The surface that the nanobody covered on lipoate--protein ligase from Candidatus Bathyarchaeota archaeon consisted of two helical stretches, the segment joining them and parts of the neighbouring strands. Acidic and basic side chains were interspersed there with a few nonpolar ones.

The target sequence was: MERSADYKASGGKLVRIRLTEEAGHIRSVRITGDFFLIPEESVGKLEKMLEDTPLREQEIRLLVNRFYSATQAQGAGVTPDDFVKALLATREV

The starting nanobody (VHH), of 119 residues, was: QVQLVESGGGLVQAGGSLRLSCGASGTIVSDLAIGWYRQASGKQRELVASIFPDGYTQYADSVKGRFTISRDNAKNTVYLQMNSLKPEDTAVYYCKASDLSGRDGPDYWGQGTQVTVSS

A model of the two together, with the target as the first chain:
Amino acid sequence: MERSADYKASGGKLVRIRLTEEAGHIRSVRITGDFFLIPEESVGKLEKMLEDTPLREQEIRLLVNRFYSATQAQGAGVTPDDFVKALLATREV
Amino acid sequence: QVQLVESGGGLVQAGGSLRLSCGASGTIVSDLAIGWYRQASGKQRELVASIFPDGYTQYADSVKGRFTISRDNAKNTVYLQMNSLKPEDTAVYYCKASDLSGRDGPDYWGQGTQVTVSS
């Protein structure tokens, strides 16, 4: 099943999610938008880490928090919670 | 070249235990996300348990409290301890190693080991 969301972060930046889901789990995900992550390649690492993760709030939040602690990523115009909410917004019709 | 070899599968009665091993060569298991997956006949492959480079673990709800994933860095091996086995745990179990460096990080799969739980 394909899911998508355009989520406006509290700082006004766009976080765009396009993902495929199978049996309640993320198969692939693409995260784009006009935010910045430093290092820039960190977005791809988050995308890879999300593969096979259940599309549920607790699991997504834990994984996003692990991503930030493991990579020392710093976001401009986006917070860890913004990514969590953008991913969960893909579940809405 | 990276190779993953699963072992420890077999036939066991319900309520029994098995320990699966995923031995790696050509890589260091502590640098990768390692997951155990299973595929029952006619079903899609599903994640059972995973361990991340920093030691964080995740489990499928169906196995929580019964299965434990662990890593022995000295032996370059990841284990799945399976306790209180049920007939629905019958499947081919696969080890997967994932390079989390980026979107295109490679995945490596083992050949699989059969686990059969009889009633």

Residues were numbered sequentially along each chain, not by an antibody scheme. All structures and binding effects described here were computed, not measured.

In the starting model, the binder's CDR3 lay against target residues G44 to D52, and its CDR2 reached target R66. From the framework, Y37, Q44 and D61 met target D52, E22 and R56, respectively. Each round applied edits to the best binder so far, termed the template.

The first round, L100K, gave a large fall in predicted affinity. In CDR3, L100 had rested against target K48 and M49, and the variant could not be placed with confidence. A positive charge beside target K45 and K48 was probably unfavourable.

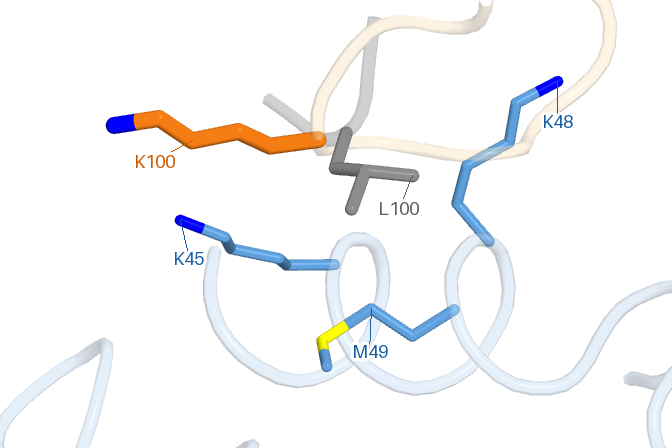
L100K is overlaid on the earlier pose near target K45, K48 and M49, with the old side chain gray, the new one orange and target residues blue. The close-ups each come from a single predicted structure, whose polar contacts are dashed; the text counts only contacts that most of the models share.

The binder bearing D54Q+G102H+R103L, in round 2, was predicted to engage the target far less tightly than the template. Binder D54 and R103 had formed salt bridges with target R66 and E47, respectively, while G102 grazed target G44, K45 and K48. No reliable pose emerged, so the loss of charge pairing could not be separated from the added bulk at position 102.

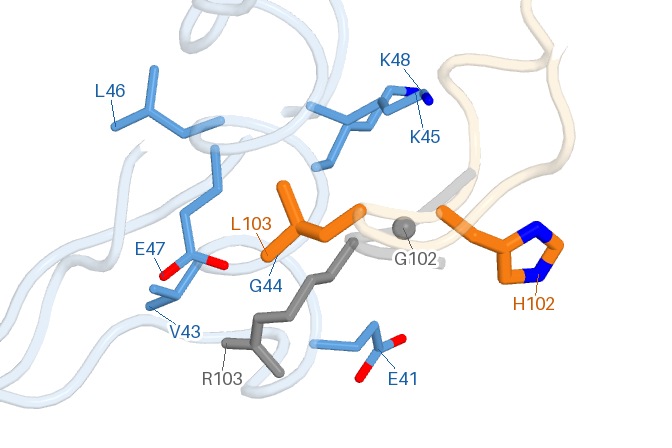
R103L and G102H are overlaid on the earlier pose near target G44, K45, E47 and K48.

Predicted affinity after R103D+G105D+D107G, in round 3, was greatly reduced. The template had held target K48 through the backbone of G105 and a salt bridge from D107. The variant had no dependable pose, plausibly because it removed that bridging carboxylate and put an acid where R103 had paired with target E47.

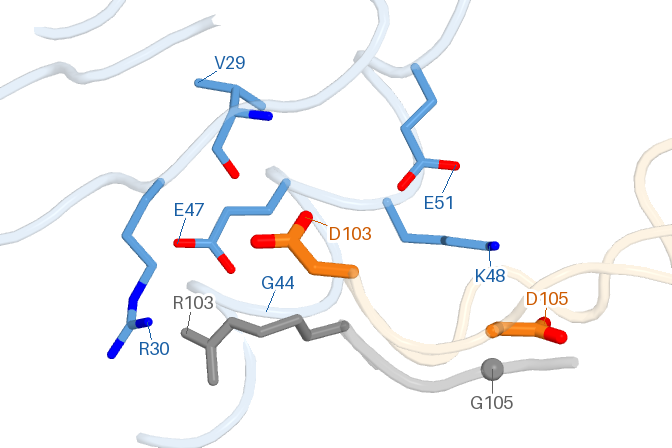
R103D and G105D are overlaid on the earlier pose near target R30, E47, K48 and E51.

According to the prediction, S98Y made the binder far worse at holding the target in round 4. This small CDR3 serine had only brushed target K48. An aromatic ring may have crowded the loop or the interface, although the modelled complex was too uncertain to show it.

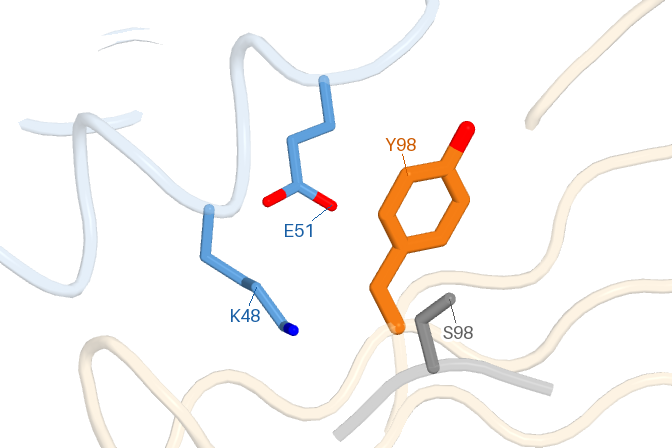
S98Y is shown with target K48 and E51.

Swapping in L100P+S101R+G102S in round 5 left a much weaker predicted binder, with no settled placement. This CDR3 segment had lain along target G44, K45, K48 and M49. Proline restricts the backbone, serine lacks the freedom of glycine, and arginine added positive charge near the target's lysines; any of these could have contributed.

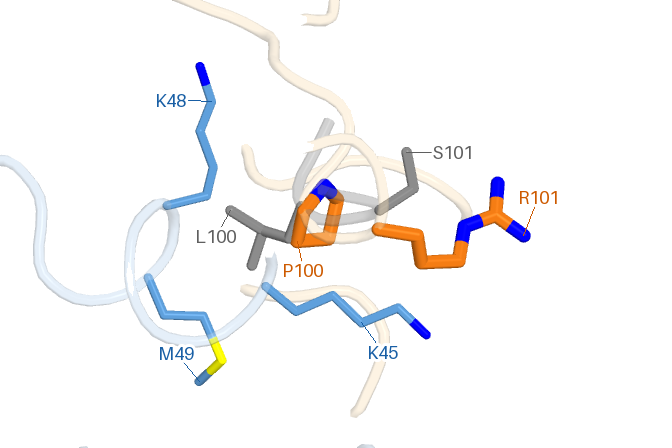
L100P and S101R are shown with target K45, K48 and M49.

Round 6, L100Q, gave a large rise in predicted affinity and supplied a new template. Glutamine kept the packing against target K48 and M49, and its backbone gained a hydrogen bond to target K45. A neutral polar side chain may have suited this lysine-rich edge better than lysine had, but a main-chain bond did not by itself explain the advantage over leucine.

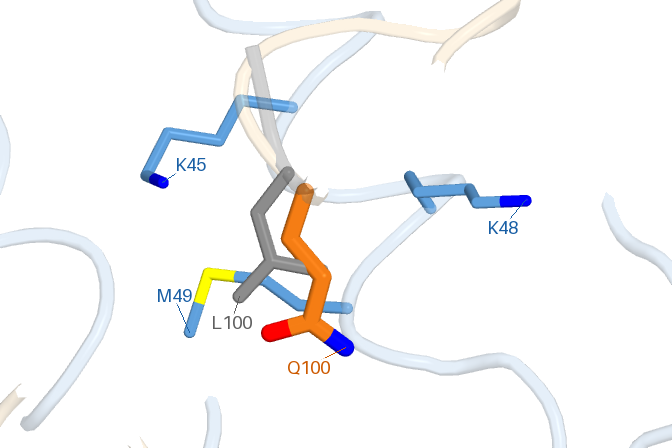
L100Q is shown with target K45, K48 and M49.

The binder bearing A33R, in round 7, was predicted to engage the target more tightly, and the edit was carried forward. The CDR1 alanine had made no lasting contact, whereas arginine reached far enough to hydrogen-bond with the backbone of target E51. CDR2 also gained contacts: binder F52 and Y56 settled against target L63, and binder Q58 hydrogen-bonded to target T53. The benefit may therefore have included better seating of the neighbouring loop.

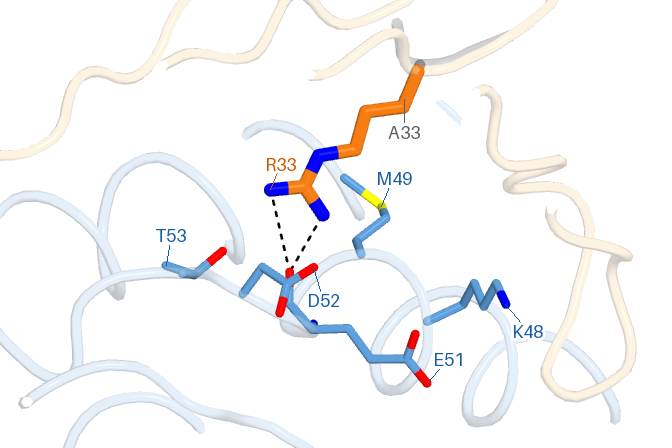
A33R is shown with target E51, D52 and T53.

Computed affinity after F52T+G102N+D107Q, in round 8, dropped sharply, and no trustworthy pose was found. The edits removed the ring that had lain on target L63, enlarged the glycine beside the target helix and neutralised the acid paired with target K48. Their individual costs were not resolved.

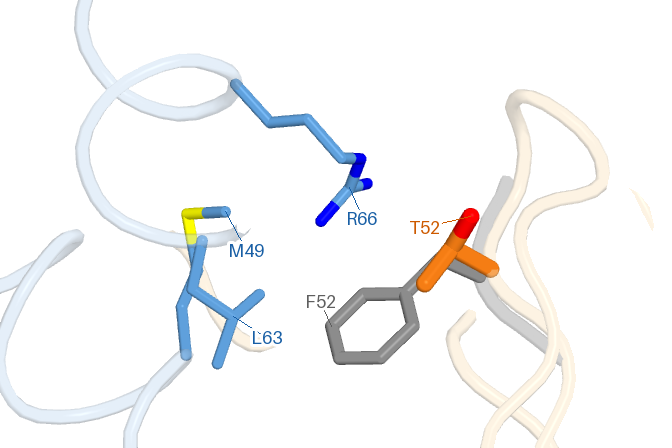
F52T is overlaid on the earlier pose near target M49, L63 and R66.

In the prediction for round 9, R33W+G102E+R103N made the binder much worse at holding the target. The pose changed, and W33 lay against target H25 and D52, hydrogen-bonding to the latter instead of the E51 backbone. Neither E102 nor N103 kept a steady contact, so the hold of binder R103 on target R30, G44 and E47 was gone. The tryptophan's new contacts apparently did not compensate.

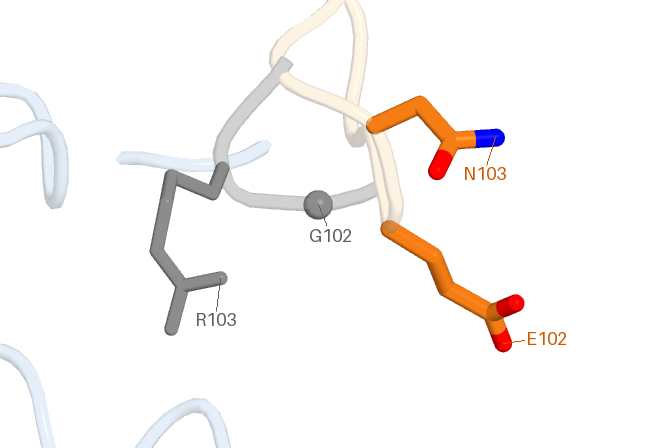
R103N and G102E are shown with the old binder overlaid on the new pose and no target residues drawn.

Introducing Y56I+Q100W+G102D in round 10 left a far weaker binder in the model. Binder Y56 had covered target L62, L63 and R66, whereas isoleucine met target M49, R66 and A70. W100 leaned on target K45, K48 and T71 without the former backbone hydrogen bond, and D102 only skimmed target K48. Binder R103 also lost its main-chain bond to target G44, and binder Q44 left target E22, suggesting that the new packing displaced established interactions.

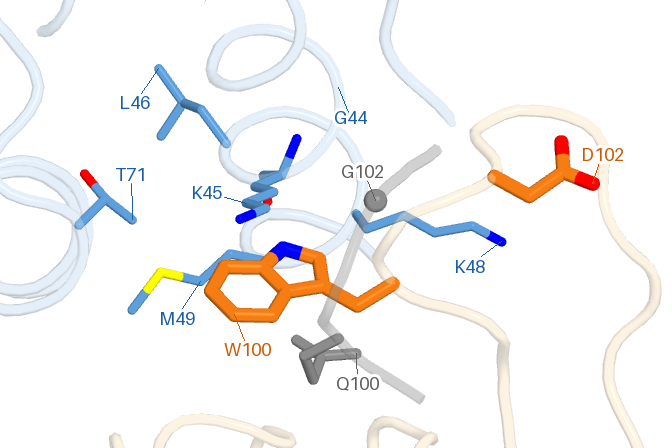
Q100W and G102D are shown with target G44, K45, K48 and T71.

Round 11, R103Y, brought a steep decline in predicted affinity. Tyrosine preserved the packing against target R30 and G44 and the main-chain bond to G44, and it removed a positive charge from beside R30. However, the salt bridge to target E47 disappeared, as did the bond from the binder's Q100 backbone to target K45. Pairing with E47 seemed to be worth more than relief from the nearby like charge.

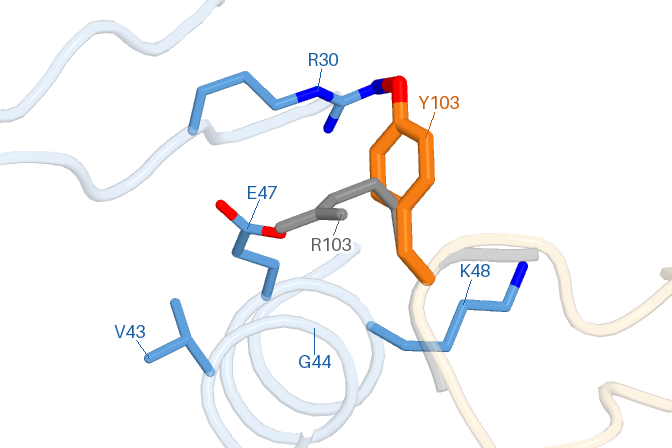
R103Y is shown with target R30, G44 and E47.

The binder bearing Y56T+G102P+G105S, in round 12, was expected to engage the target far less tightly and could not be positioned reliably. Threonine offered less surface than tyrosine to target L62, L63 and R66. Replacing the glycines, of which G105 had bonded to target K48 through its backbone, may also have distorted CDR3.

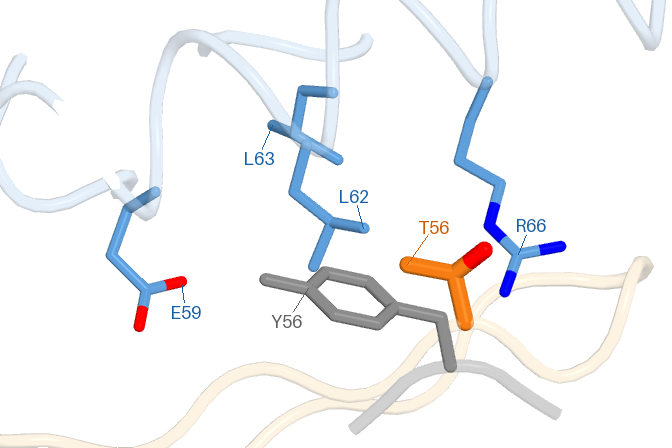
Y56T is shown with target E59, L62, L63 and R66.

Predicted affinity after L32Y+I34V+Q100L, in round 13, was essentially unchanged, and the template was retained. CDR1 positions 32 and 34 had no persistent target contact before or after. The restored L100 lay against target K48 and M49 without the backbone bond to K45. Either glutamine mattered less in this background than in round 6, or the CDR1 edits offset its loss.

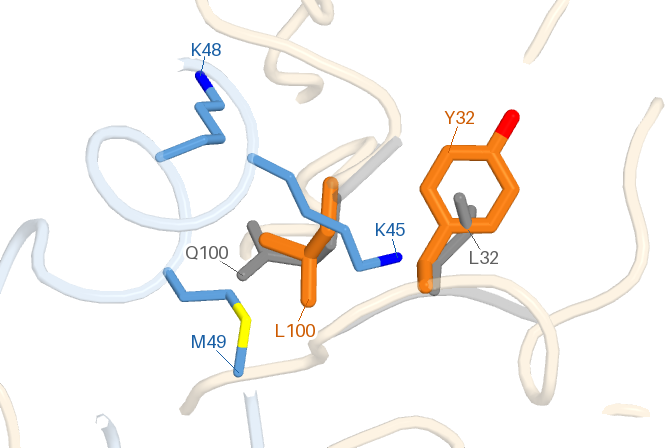
Q100L and L32Y are shown with target K45, K48 and M49.

According to the prediction, I34T+D54W+Q58L made the binder better at holding the target, and this round 14 variant became the template. In CDR2, W54 exchanged the salt bridge with target R66 for packing against M49, L63 and R66, while L58 replaced a hydrogen bond to target T53 with packing against T53 and P54. Binder T34 made no steady contact. Elsewhere, binder R33 gained packing against target D52 and a bond to its backbone, although binder Q44 and Y56 lost target E22 and R66, respectively. Fuller burial of the nonpolar patch around target L63 was a plausible cause, but no edit was tested alone.

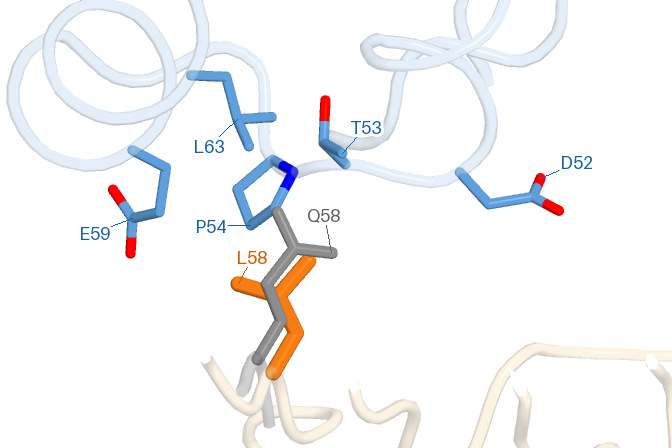
Q58L is shown with target T53, P54, E59 and L63.

Swapping in R33D in round 15 left a far weaker predicted binder, without a credible pose. The arginine had hydrogen-bonded to the backbone of target E51 and D52. Aspartate was shorter, could not donate such bonds and was probably repelled by these acidic residues.

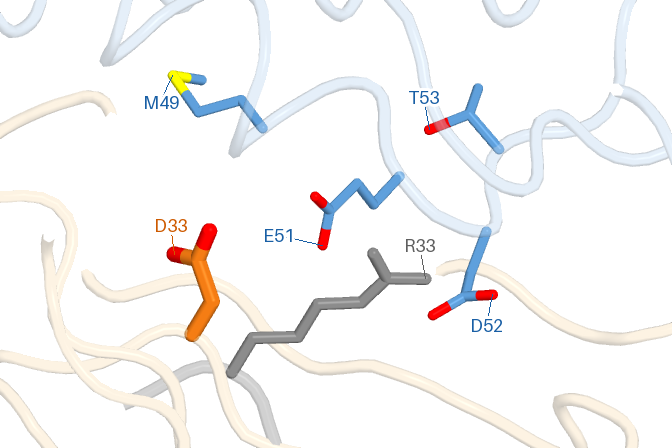
R33D is shown with target M49, E51, D52 and T53.

Round 16, Y56A, lowered predicted affinity. The tyrosine had lain across target L62 and L63, whereas alanine scarcely reached L62, and binder L58 lost target P54 while gaining E59. The ring thus appeared to cover the leucines and perhaps to support the adjacent CDR2 packing.

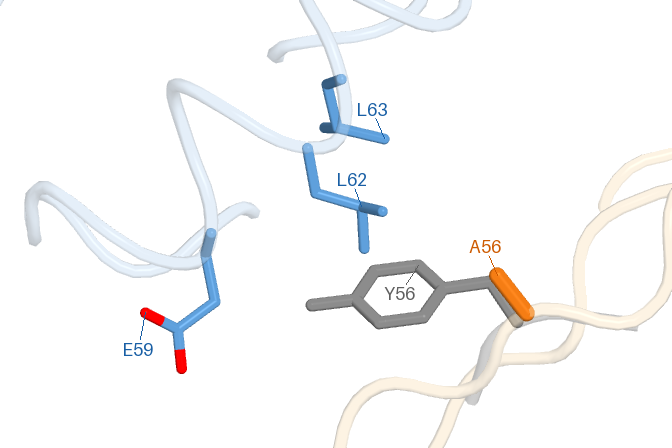
Y56A is shown with target E59, L62 and L63.

With R103Y, tried on the newer template in round 17, the binder was predicted to engage the target less tightly. Tyrosine again kept the packing and the main-chain bond to target G44, and this time it hydrogen-bonded to target R30. The penalty was milder than in round 11, but both variants lacked the salt bridge to target E47, which supported its importance.

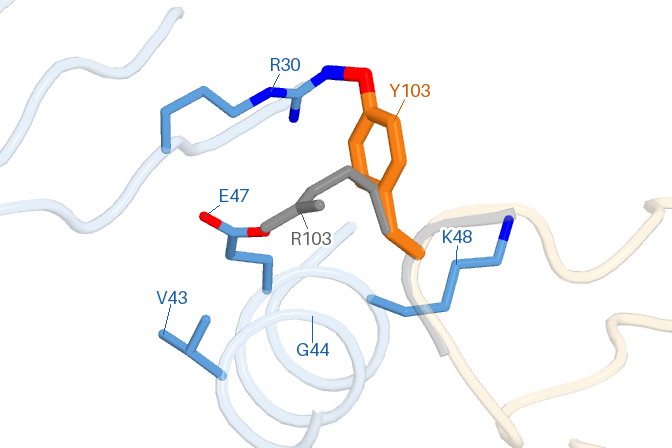
R103Y is shown with target R30, V43, G44, E47 and K48.

Computed affinity after Q100L alone, in round 18, stayed about the same, so glutamine was kept. Leucine rested against target K48 and M49 and now retained the backbone bond to target K45, while framework L47 lost contact with target D52. That bond therefore did not require glutamine, and the large gain of round 6 appeared to depend on the surrounding design.

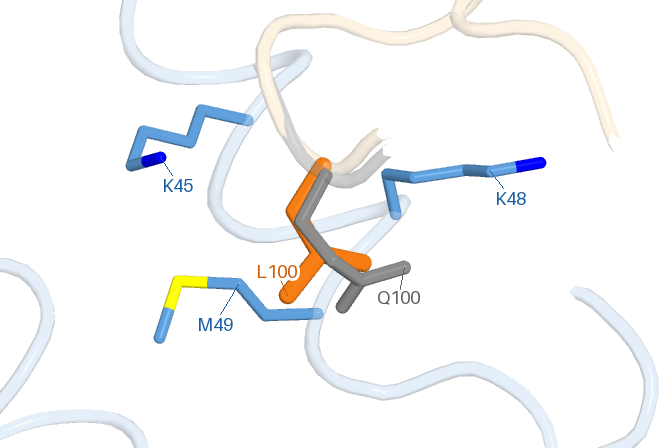
Q100L is shown with target K45, K48 and M49.

The best design was that of round 14, carrying A33R+I34T+D54W+Q58L+L100Q. It was predicted to bind far better than the starting nanobody, and its interface was modelled with confidence.

Its sequence was: QVQLVESGGGLVQAGGSLRLSCGASGTIVSDLRTGWYRQASGKQRELVASIFPWGYTLYADSVKGRFTISRDNAKNTVYLQMNSLKPEDTAVYYCKASDQSGRDGPDYWGQGTQVTVSS

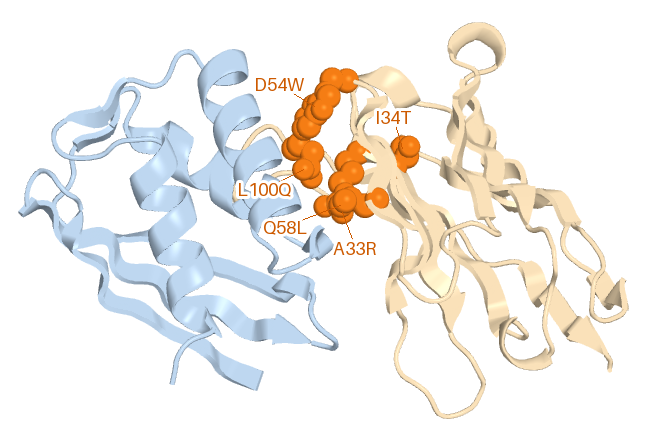
The final complex is shown with the target pale blue, the binder pale orange and the side chains that differ from the start as orange spheres.

Taken together, the predictions favoured a binder matched to three adjoining regions. At target E51 and D52, they favoured a long, positive hydrogen-bond donor at binder position 33, alongside the unedited Y37, L47 and K96. Over target M49, P54, L62 and L63, they favoured an aromatic and aliphatic CDR2 face of F52, W54, Y56 and L58, of which only Y56 was tested in isolation. Along the target helix from G44 to K48, they favoured arginine at binder position 103 to pair with target E47, and an uncharged residue at 100, where glutamine and leucine were ultimately equivalent. Binder G105 and D107 held target K48, and framework D61 paired with target R56.

The predictions disfavoured an acid at binder position 33, lysine at 100, tyrosine at 98 or 103, and removal of the ring at 56. Every variant that replaced binder G102, G105 or D107 also fared much worse, although always in company with other edits, so preserving these residues was a prudent choice rather than an established requirement.